A minibinder against an Fe-S metabolism associated domain protein

The starting design is a helical minibinder of 68 residues, which lays its second and third helices and the loop between them against the N-terminal region of an Fe-S metabolism associated domain-containing protein from Pseudomonadota.

Target sequence: METFSIDYPRVVETFEFLQDWDARYHFITELGEKLENYPDEERIDLYLVPECMSTVYIRAIRGSGGFFTFRGDCDTSTVKGVVAILLAMFNGKTAQEIEEFDADAEFEKLGLFEHLSPSRHVGVYAMVQRVKRQVSAIELTQD

Starting binder sequence: MSVEKKAKKLAKEVIKKVKKGEITEKEIKKIFAKKIAKELSYEDANAYLDAYHEVMKEYRRERRRRGQ

This is the structural model for those sequences.
Amino acid sequence: METFSIDYPRVVETFEFLQDWDARYHFITELGEKLENYPDEERIDLYLVPECMSTVYIRAIRGSGGFFTFRGDCDTSTVKGVVAILLAMFNGKTAQEIEEFDADAEFEKLGLFEHLSPSRHVGVYAMVQRVKRQVSAIELTQD
Amino acid sequence: MSVEKKAKKLAKEVIKKVKKGEITEKEIKKIFAKKIAKELSYEDANAYLDAYHEVMKEYRRERRRRGQ
């Protein structure tokens, strides 16, 4: 079975070809549509990112070997695409790699912060911190 | 015809121009940017990115042969 996972280096490369922001927004929306269905039982405060104006859920999942995967959802299409990009940045990393990863610098490199509303910029920062806090908490229980 | 087959066919046509010295790197990027922008799905973009890299591998080989 071929995975439908999003490869972050390919997202970066596609952005380099798409110089028009209307095209980039359409591509971002397409990425959001590739997120797996989010389980209804996980739509709880534990996984909510309350700083976001949209309703955003993110759950970190520790797999075998200490590599993390993620579930994510959002009720608006553009922000859901941003969630998909964020999850692609962190997917398949160890807790240490996630802690050391500068996701804010990556979003800036893509030019997304300049094209998001100020409230969505705050929301992206909150999503990154939520990922890192969840991963850190999970890793502490692995002793 | 699948997008993967279309992308491979495009790569072959552009490589012919590369071997004849009839195309620049800027022109190659423009051709592939147009295809990627038209489809916008993740999978279709990946097919054209693979094709682009195949063309660029040949482009760089030809530049070395010509000492450029």
């Amino acid at each position: 079975m071929e995975t439908f996972s999003i490869d972050y280096p390919r997202v970066v490369e596609t952005f380099e070809f798409l110089q028009d922001w209307d095209a980039r927004y359409h591509f971002i929306t397409e990425l959001g549509e590739k997120l797996e269905n989010y389980p209804d039982e996980e739509r709880i405060d534990l996984y909510l990112v309350p700083e976001c104006m949209s309703t955003v859920y993110i759950r970190a999942i520790r797999g075998s070997g200490g590599f993390f995967t993620f579930r994510g959802d959002c009720d608006t299409s553009t922000v859901k695409g941003v969630v998909a990009i964020l999850l692609a940045m962190f997917n398949g990393k160890t807790a240490q790699e996630i802690e050391e990863f500068d996701a804010d610098a990556e979003f800036e490199k893509l030019g997304l912060f300049e094209h998001l509303s100020p409230s969505r910029h705050v929301g992206v920062y909150a999503m990154v911190q939520r990922v890192k806090r969840q991963v850190s908490a999970i890793e502490l229980t692995q002793d | 015809m699948s997008v993967e087959k279309k992308a491979k066919k495009l790569a072959k046509e552009v490589i012919k121009k590369v071997k004849k010295g009839e195309i620049t790197e800027k022109e190659i990027k423009k051709i592939f940017a147009k295809k990627i922008a038209k489809e916008l799905s993740y999978e279709d973009a990946n097919a054209y990115l693979d094709a682009y890299h195949e063309v660029m591998k040949e482009y760089r080989r030809e530049r070395r042969r010509r000492g450029q």

Helix 3 supplies most of the interface. Near its beginning, binder Y42 sits among target I6, F27, L31 and K34 and hydrogen-bonds to the backbone of target D7. Binder E43 and D50 form salt bridges with target K34 and R10, respectively, and R10 also meets binder N46. Binder L49 lies across target R10, E13 and F17, binder Y52 leans on F17, and binder H53 hydrogen-bonds to E13. From helix 2, binder I36 covers target F17 and L18, while binder L40 in the loop rests on target H26.

Every structure and outcome here is computed, and nothing is measured in a laboratory. Each round makes substitutions in the best binder so far, called the template, and is judged against it.

Round 1. S41L+Y42S is predicted to weaken binding greatly. In the template, binder S41 only grazes target E30, whereas Y42 fills the site lined by target I6, F27, L31 and K34. The variant cannot be placed reliably on the target. Shrinking the tyrosine to serine is the likelier cause, although the two substitutions are not separated here.

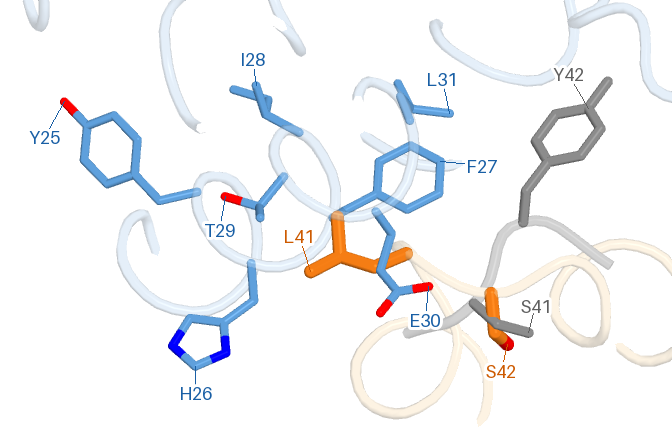
S41L+Y42S laid onto the template's pose, with old side chains in gray, new ones in orange and target residues, including F27, E30 and L31, in blue. These views use one predicted model apiece and draw its polar contacts as dashes; a bond that most other predictions lack is treated as absent in the text.

Round 2. With Y42D+L49Y, predicted binding is far weaker, and no dependable pose emerges. Aspartate would put a short, charged side chain into the largely nonpolar site of binder Y42, while tyrosine would add bulk where binder L49 meets target R10, E13 and F17. Either could be responsible.

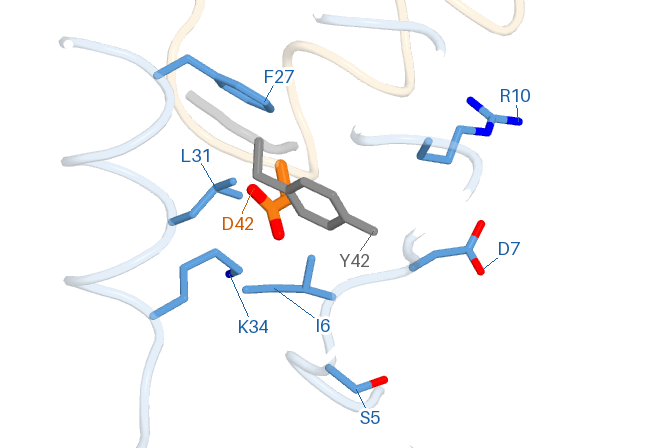
Y42D laid onto the template's pose, near target I6, D7, F27, L31 and K34.

Round 3. K35A+L49I outperforms the template in silico and is carried forward. Binder position 35 has no lasting contact with the target as lysine or alanine. I49 keeps the leucine's contacts with target R10, E13 and F17 and adds T14, and binder E43 now lies against its salt-bridge partner, target K34. The beta-branched isoleucine may fit this helical surface more closely, but alanine could also help by favoring the binder's own helix, so the gain belongs to the pair.

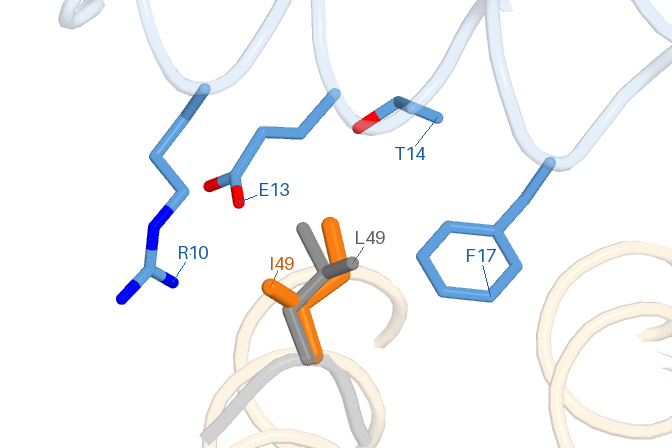
L49I beside target R10, E13, T14 and F17.

Round 4. The modelled interaction gets much weaker with L40K. The binder's loop leucine rests on target H26, but the lysine merely brushes target E30, and binder E43 loses its packing against target K34. A positive charge near a glutamate is apparently a poor exchange for the leucine's nonpolar contact.

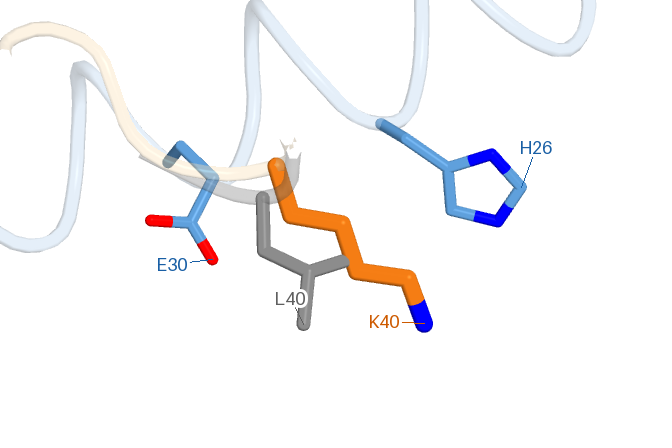
L40K with target H26 and E30.

Round 5. K5E leaves predicted binding about the same and is not kept. The position is in binder helix 1, where neither side chain engages the target, which probably explains why even a charge reversal matters so little.

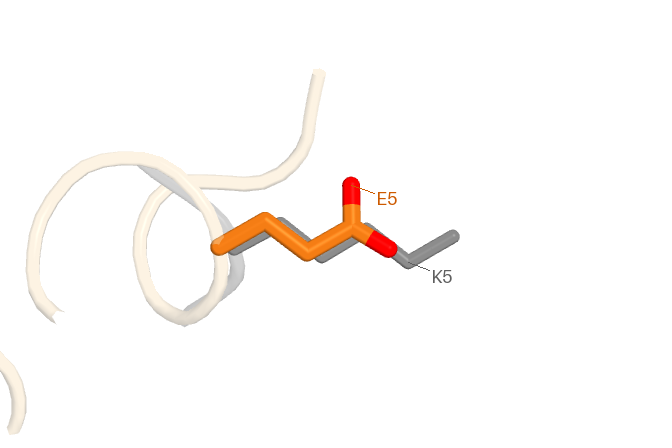
K5E, with no target residue close enough to draw.

Round 6. I36L is predicted to weaken binding. Both isomers lie against target F17 and L18, so the contacts alone do not explain the loss. The position of the branch may affect how snugly the side chain fits this hydrophobic patch.

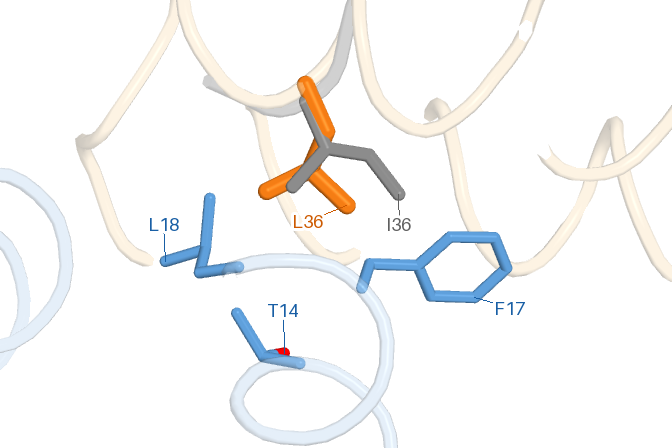
I36L near target T14, F17 and L18.

Round 7. A33K underperforms in silico by a wide margin. In the template, this helix 2 alanine sits against target F17. Lysine keeps that contact and reaches target Q19, but binder N46 no longer packs against target R10. The long, charged side chain may disturb how the binder is seated, and touching an extra residue does not make up for it.

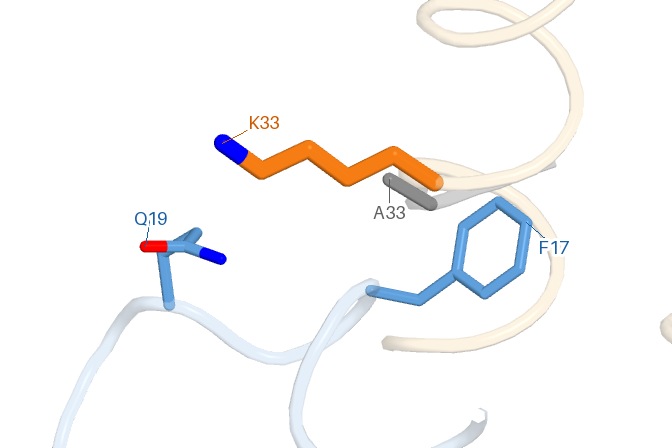
A33K with target F17 and Q19.

Round 8. Y42I makes predicted binding far weaker, and the binder's placement becomes uncertain. A change at position 42 is therefore enough by itself to unsettle this template. Isoleucine is hydrophobic, but it probably cannot span target I6, F27, L31 and K34 as the ring does, and its side chain offers no hydrogen bond to target D7.

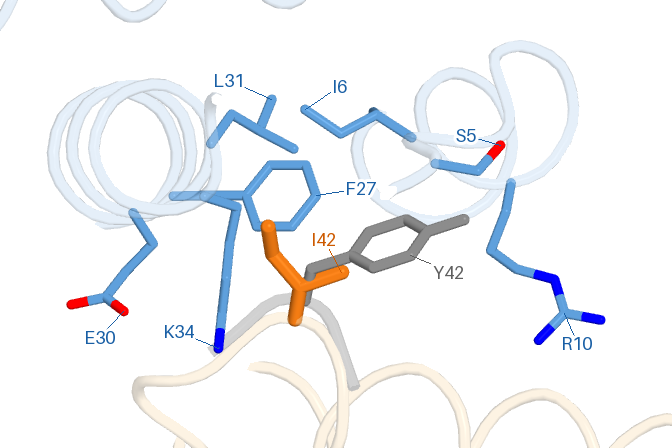
Y42I among target I6, F27, L31 and K34.

Round 9. With Y42M, the modelled interaction gets much weaker, again without a reliable pose. Methionine is longer and more adaptable than isoleucine, yet reach and flexibility do not seem to replace the tyrosine's flat ring and polar tip.

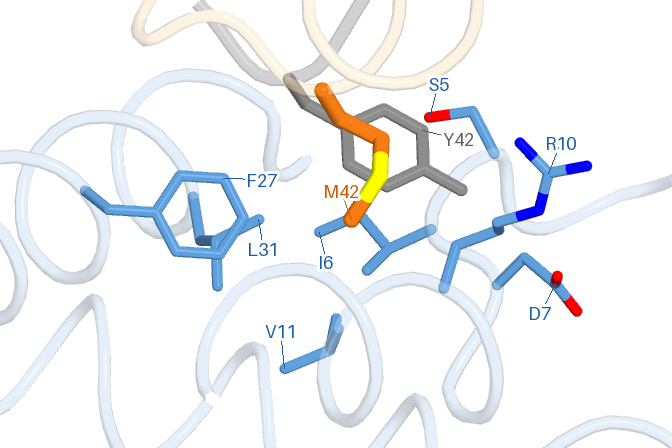
Y42M near target I6, D7, F27 and L31.

Round 10. Y42F is predicted to weaken binding sharply, and the complex has no well-defined arrangement. Phenylalanine keeps the ring and removes only the hydroxyl. This suggests that the hydrogen bond to the backbone of target D7 helps locate the binder, and that an aromatic ring alone is insufficient in this template.

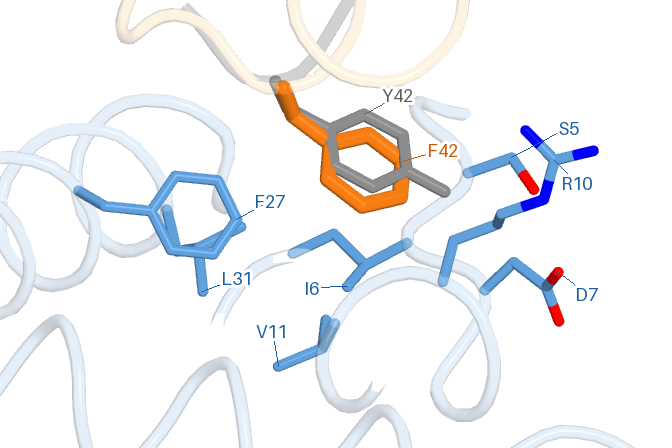
Y42F with target I6, D7, R10, F27 and L31.

Round 11. E43D is predicted to strengthen binding and joins the template. The binder's glutamate both packs against target K34 and forms a salt bridge with it, whereas aspartate keeps only the salt bridge. The gain is therefore not a matter of added contact here. A shorter side chain may hold the charge in place with less flexibility to give up on binding.

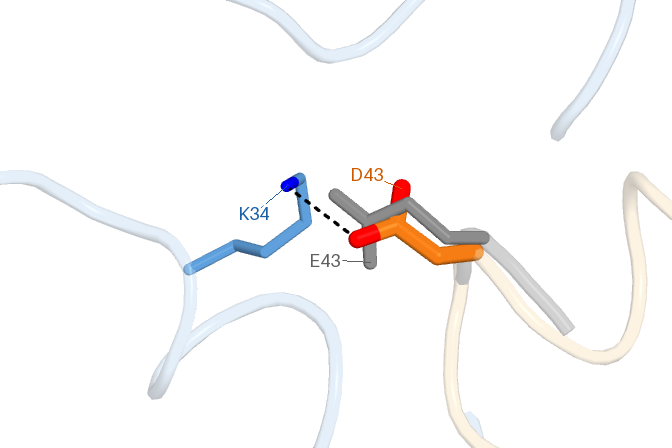
E43D beside target K34.

Round 12. K5E, now in the template carrying D43, makes no appreciable difference to predicted binding. Binder position 5 still stays clear of the target, and the lysine is retained.

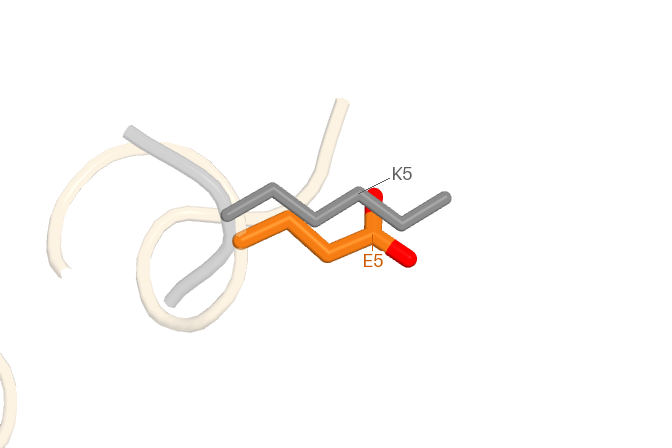
K5E on the binder, with no target residue within drawing distance.

Round 13. Y59F performs about as well as the template in silico and is not adopted. Neither ring makes a persistent target contact from this part of helix 3. The same loss of a hydroxyl that is so costly at binder position 42 seems harmless where the target offers it no partner.

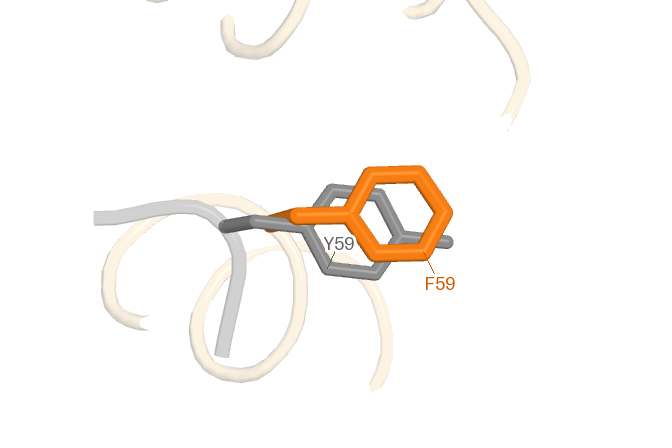
Y59F, with no target residue near enough to show.

Round 14. L40K, tried in the present template, gives far weaker predicted binding. Binder L40 by now nestles among target L18, A23 and H26, and lysine holds on to H26 alone. Together with round 4, this suggests that the loop needs a hydrophobic side chain to cover that patch.

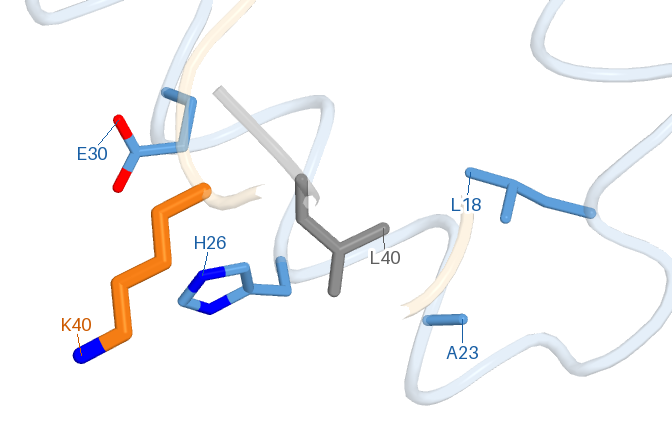
L40K near target L18, A23, H26 and E30.

Round 15. The modelled interaction gets stronger with D44N, which is carried forward. Neither aspartate nor asparagine contacts the target consistently, but elsewhere binder K29 now lies against target F17 and binder A45 against target T14. The effect looks indirect. Removing a negative charge near the start of helix 3 may let the two helices settle a little differently on the target.

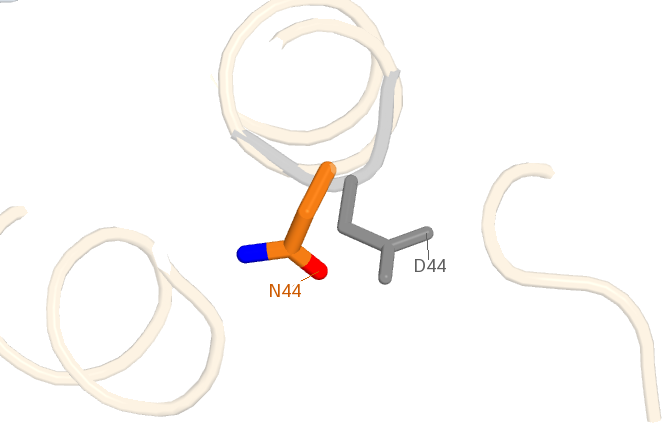
D44N, with no target residue close enough to appear.

Round 16. F32L+H53F underperforms badly in silico. Binder position 32 only skims target F17 with either side chain. At position 53, a hydrogen bond to target E13 gives way to a phenyl ring lying against that glutamate, and a contact gained between binder A33 and target F17 does not compensate. Depriving the carboxylate of a polar partner is a plausible cause, but F32L could also alter the binder's internal packing.

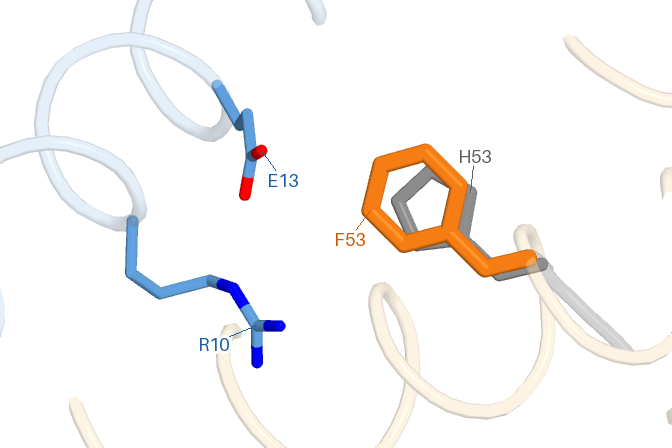
H53F with target R10 and E13.

Round 17. With A37L, predicted binding is essentially unchanged, so the template keeps its alanine. That alanine scarcely reaches target L18, while leucine makes full contact with it. There appears to be room for a larger residue here, but little reward for filling it.

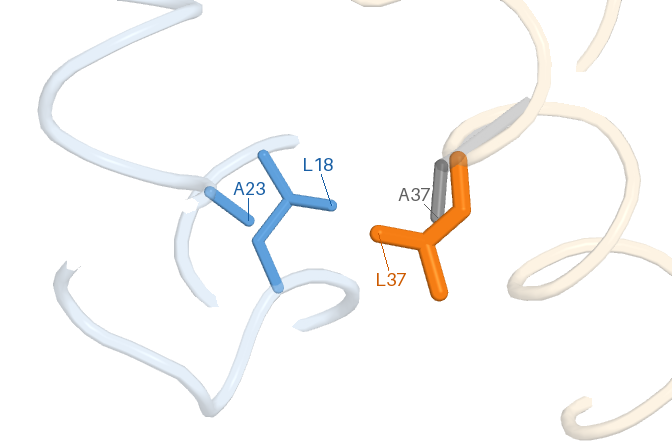
A37L beside target L18 and A23.

Round 18. Y42L is predicted to weaken binding. Leucine preserves the hydrophobic contacts with target I6, F27 and L31 but gives up R10, K34 and the hydrogen bond to D7, and binder N46 also loses its packing against R10. It seems to do only the nonpolar part of the tyrosine's job. The loss is milder than for earlier replacements, but the template has changed too, so leucine is not necessarily the better substitute.

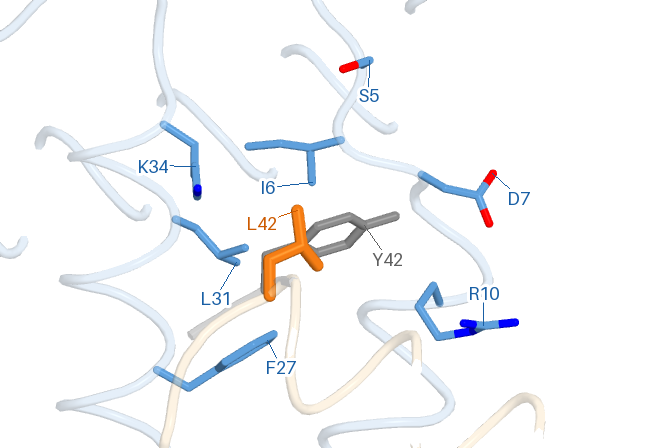
Y42L among target I6, D7, R10, F27, L31 and K34.

Round 19. I36W makes the modelled interaction far weaker and leaves no trustworthy pose. The binder's isoleucine fits against target F17 and L18, where an indole ring is probably too bulky. Since leucine also falls short, the site appears sensitive to shape as well as size.

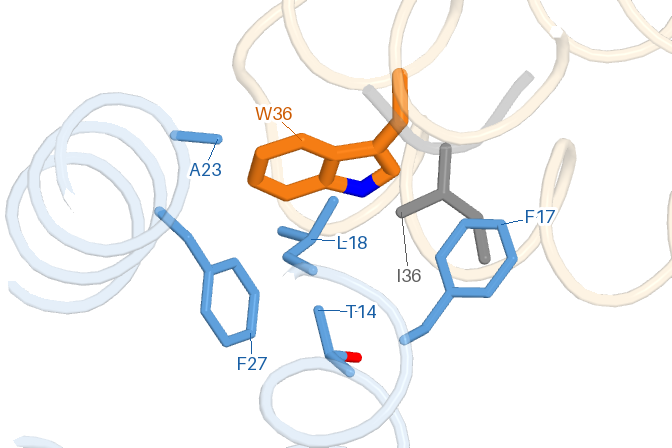
I36W near target T14, F17, L18, A23 and F27.

The best design overall is the template established in round 15, carrying K35A+E43D+D44N+L49I. Its predicted binding is far stronger than that of the starting design, and its interface is modelled with confidence.

Final binder sequence: MSVEKKAKKLAKEVIKKVKKGEITEKEIKKIFAKAIAKELSYDNANAYIDAYHEVMKEYRRERRRRGQ

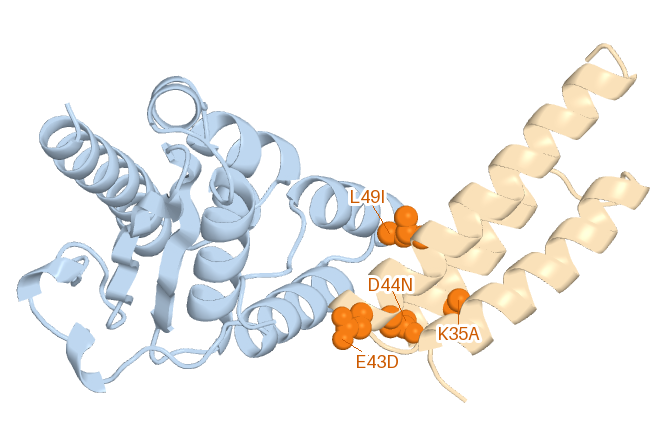
The whole final complex, with the target in pale blue, the binder in pale orange and side chains that differ from the start as orange spheres.

Against this target, the predictions favor above all a tyrosine at binder position 42, with its ring among target I6, R10, F27, L31 and K34 and a hydrogen bond to the D7 backbone. They also favor medium-sized aliphatic residues on the binder: I36 on target F17 and L18, L40 on target L18, A23 and H26, and I49, tested only together with K35A, across target R10, E13, T14 and F17. Binder K29 and Y52 further enclose target F17, and binder A45 covers target T14, though these positions are untested.

Among polar residues, the predictions prefer aspartate to glutamate at binder position 43, opposite target K34, and neutral asparagine to aspartate at position 44. The final model also pairs binder N46 and D50 with target R10, and binder H53 with target E13, although none of these is varied alone. The changes to avoid are replacing binder Y42, putting lysine at position 33 or 40, reshaping or enlarging I36 and, less certainly, removing the hydrogen bond at position 53. The substitutions tried at binder positions 5, 37 and 59 are tolerated but bring no predicted gain.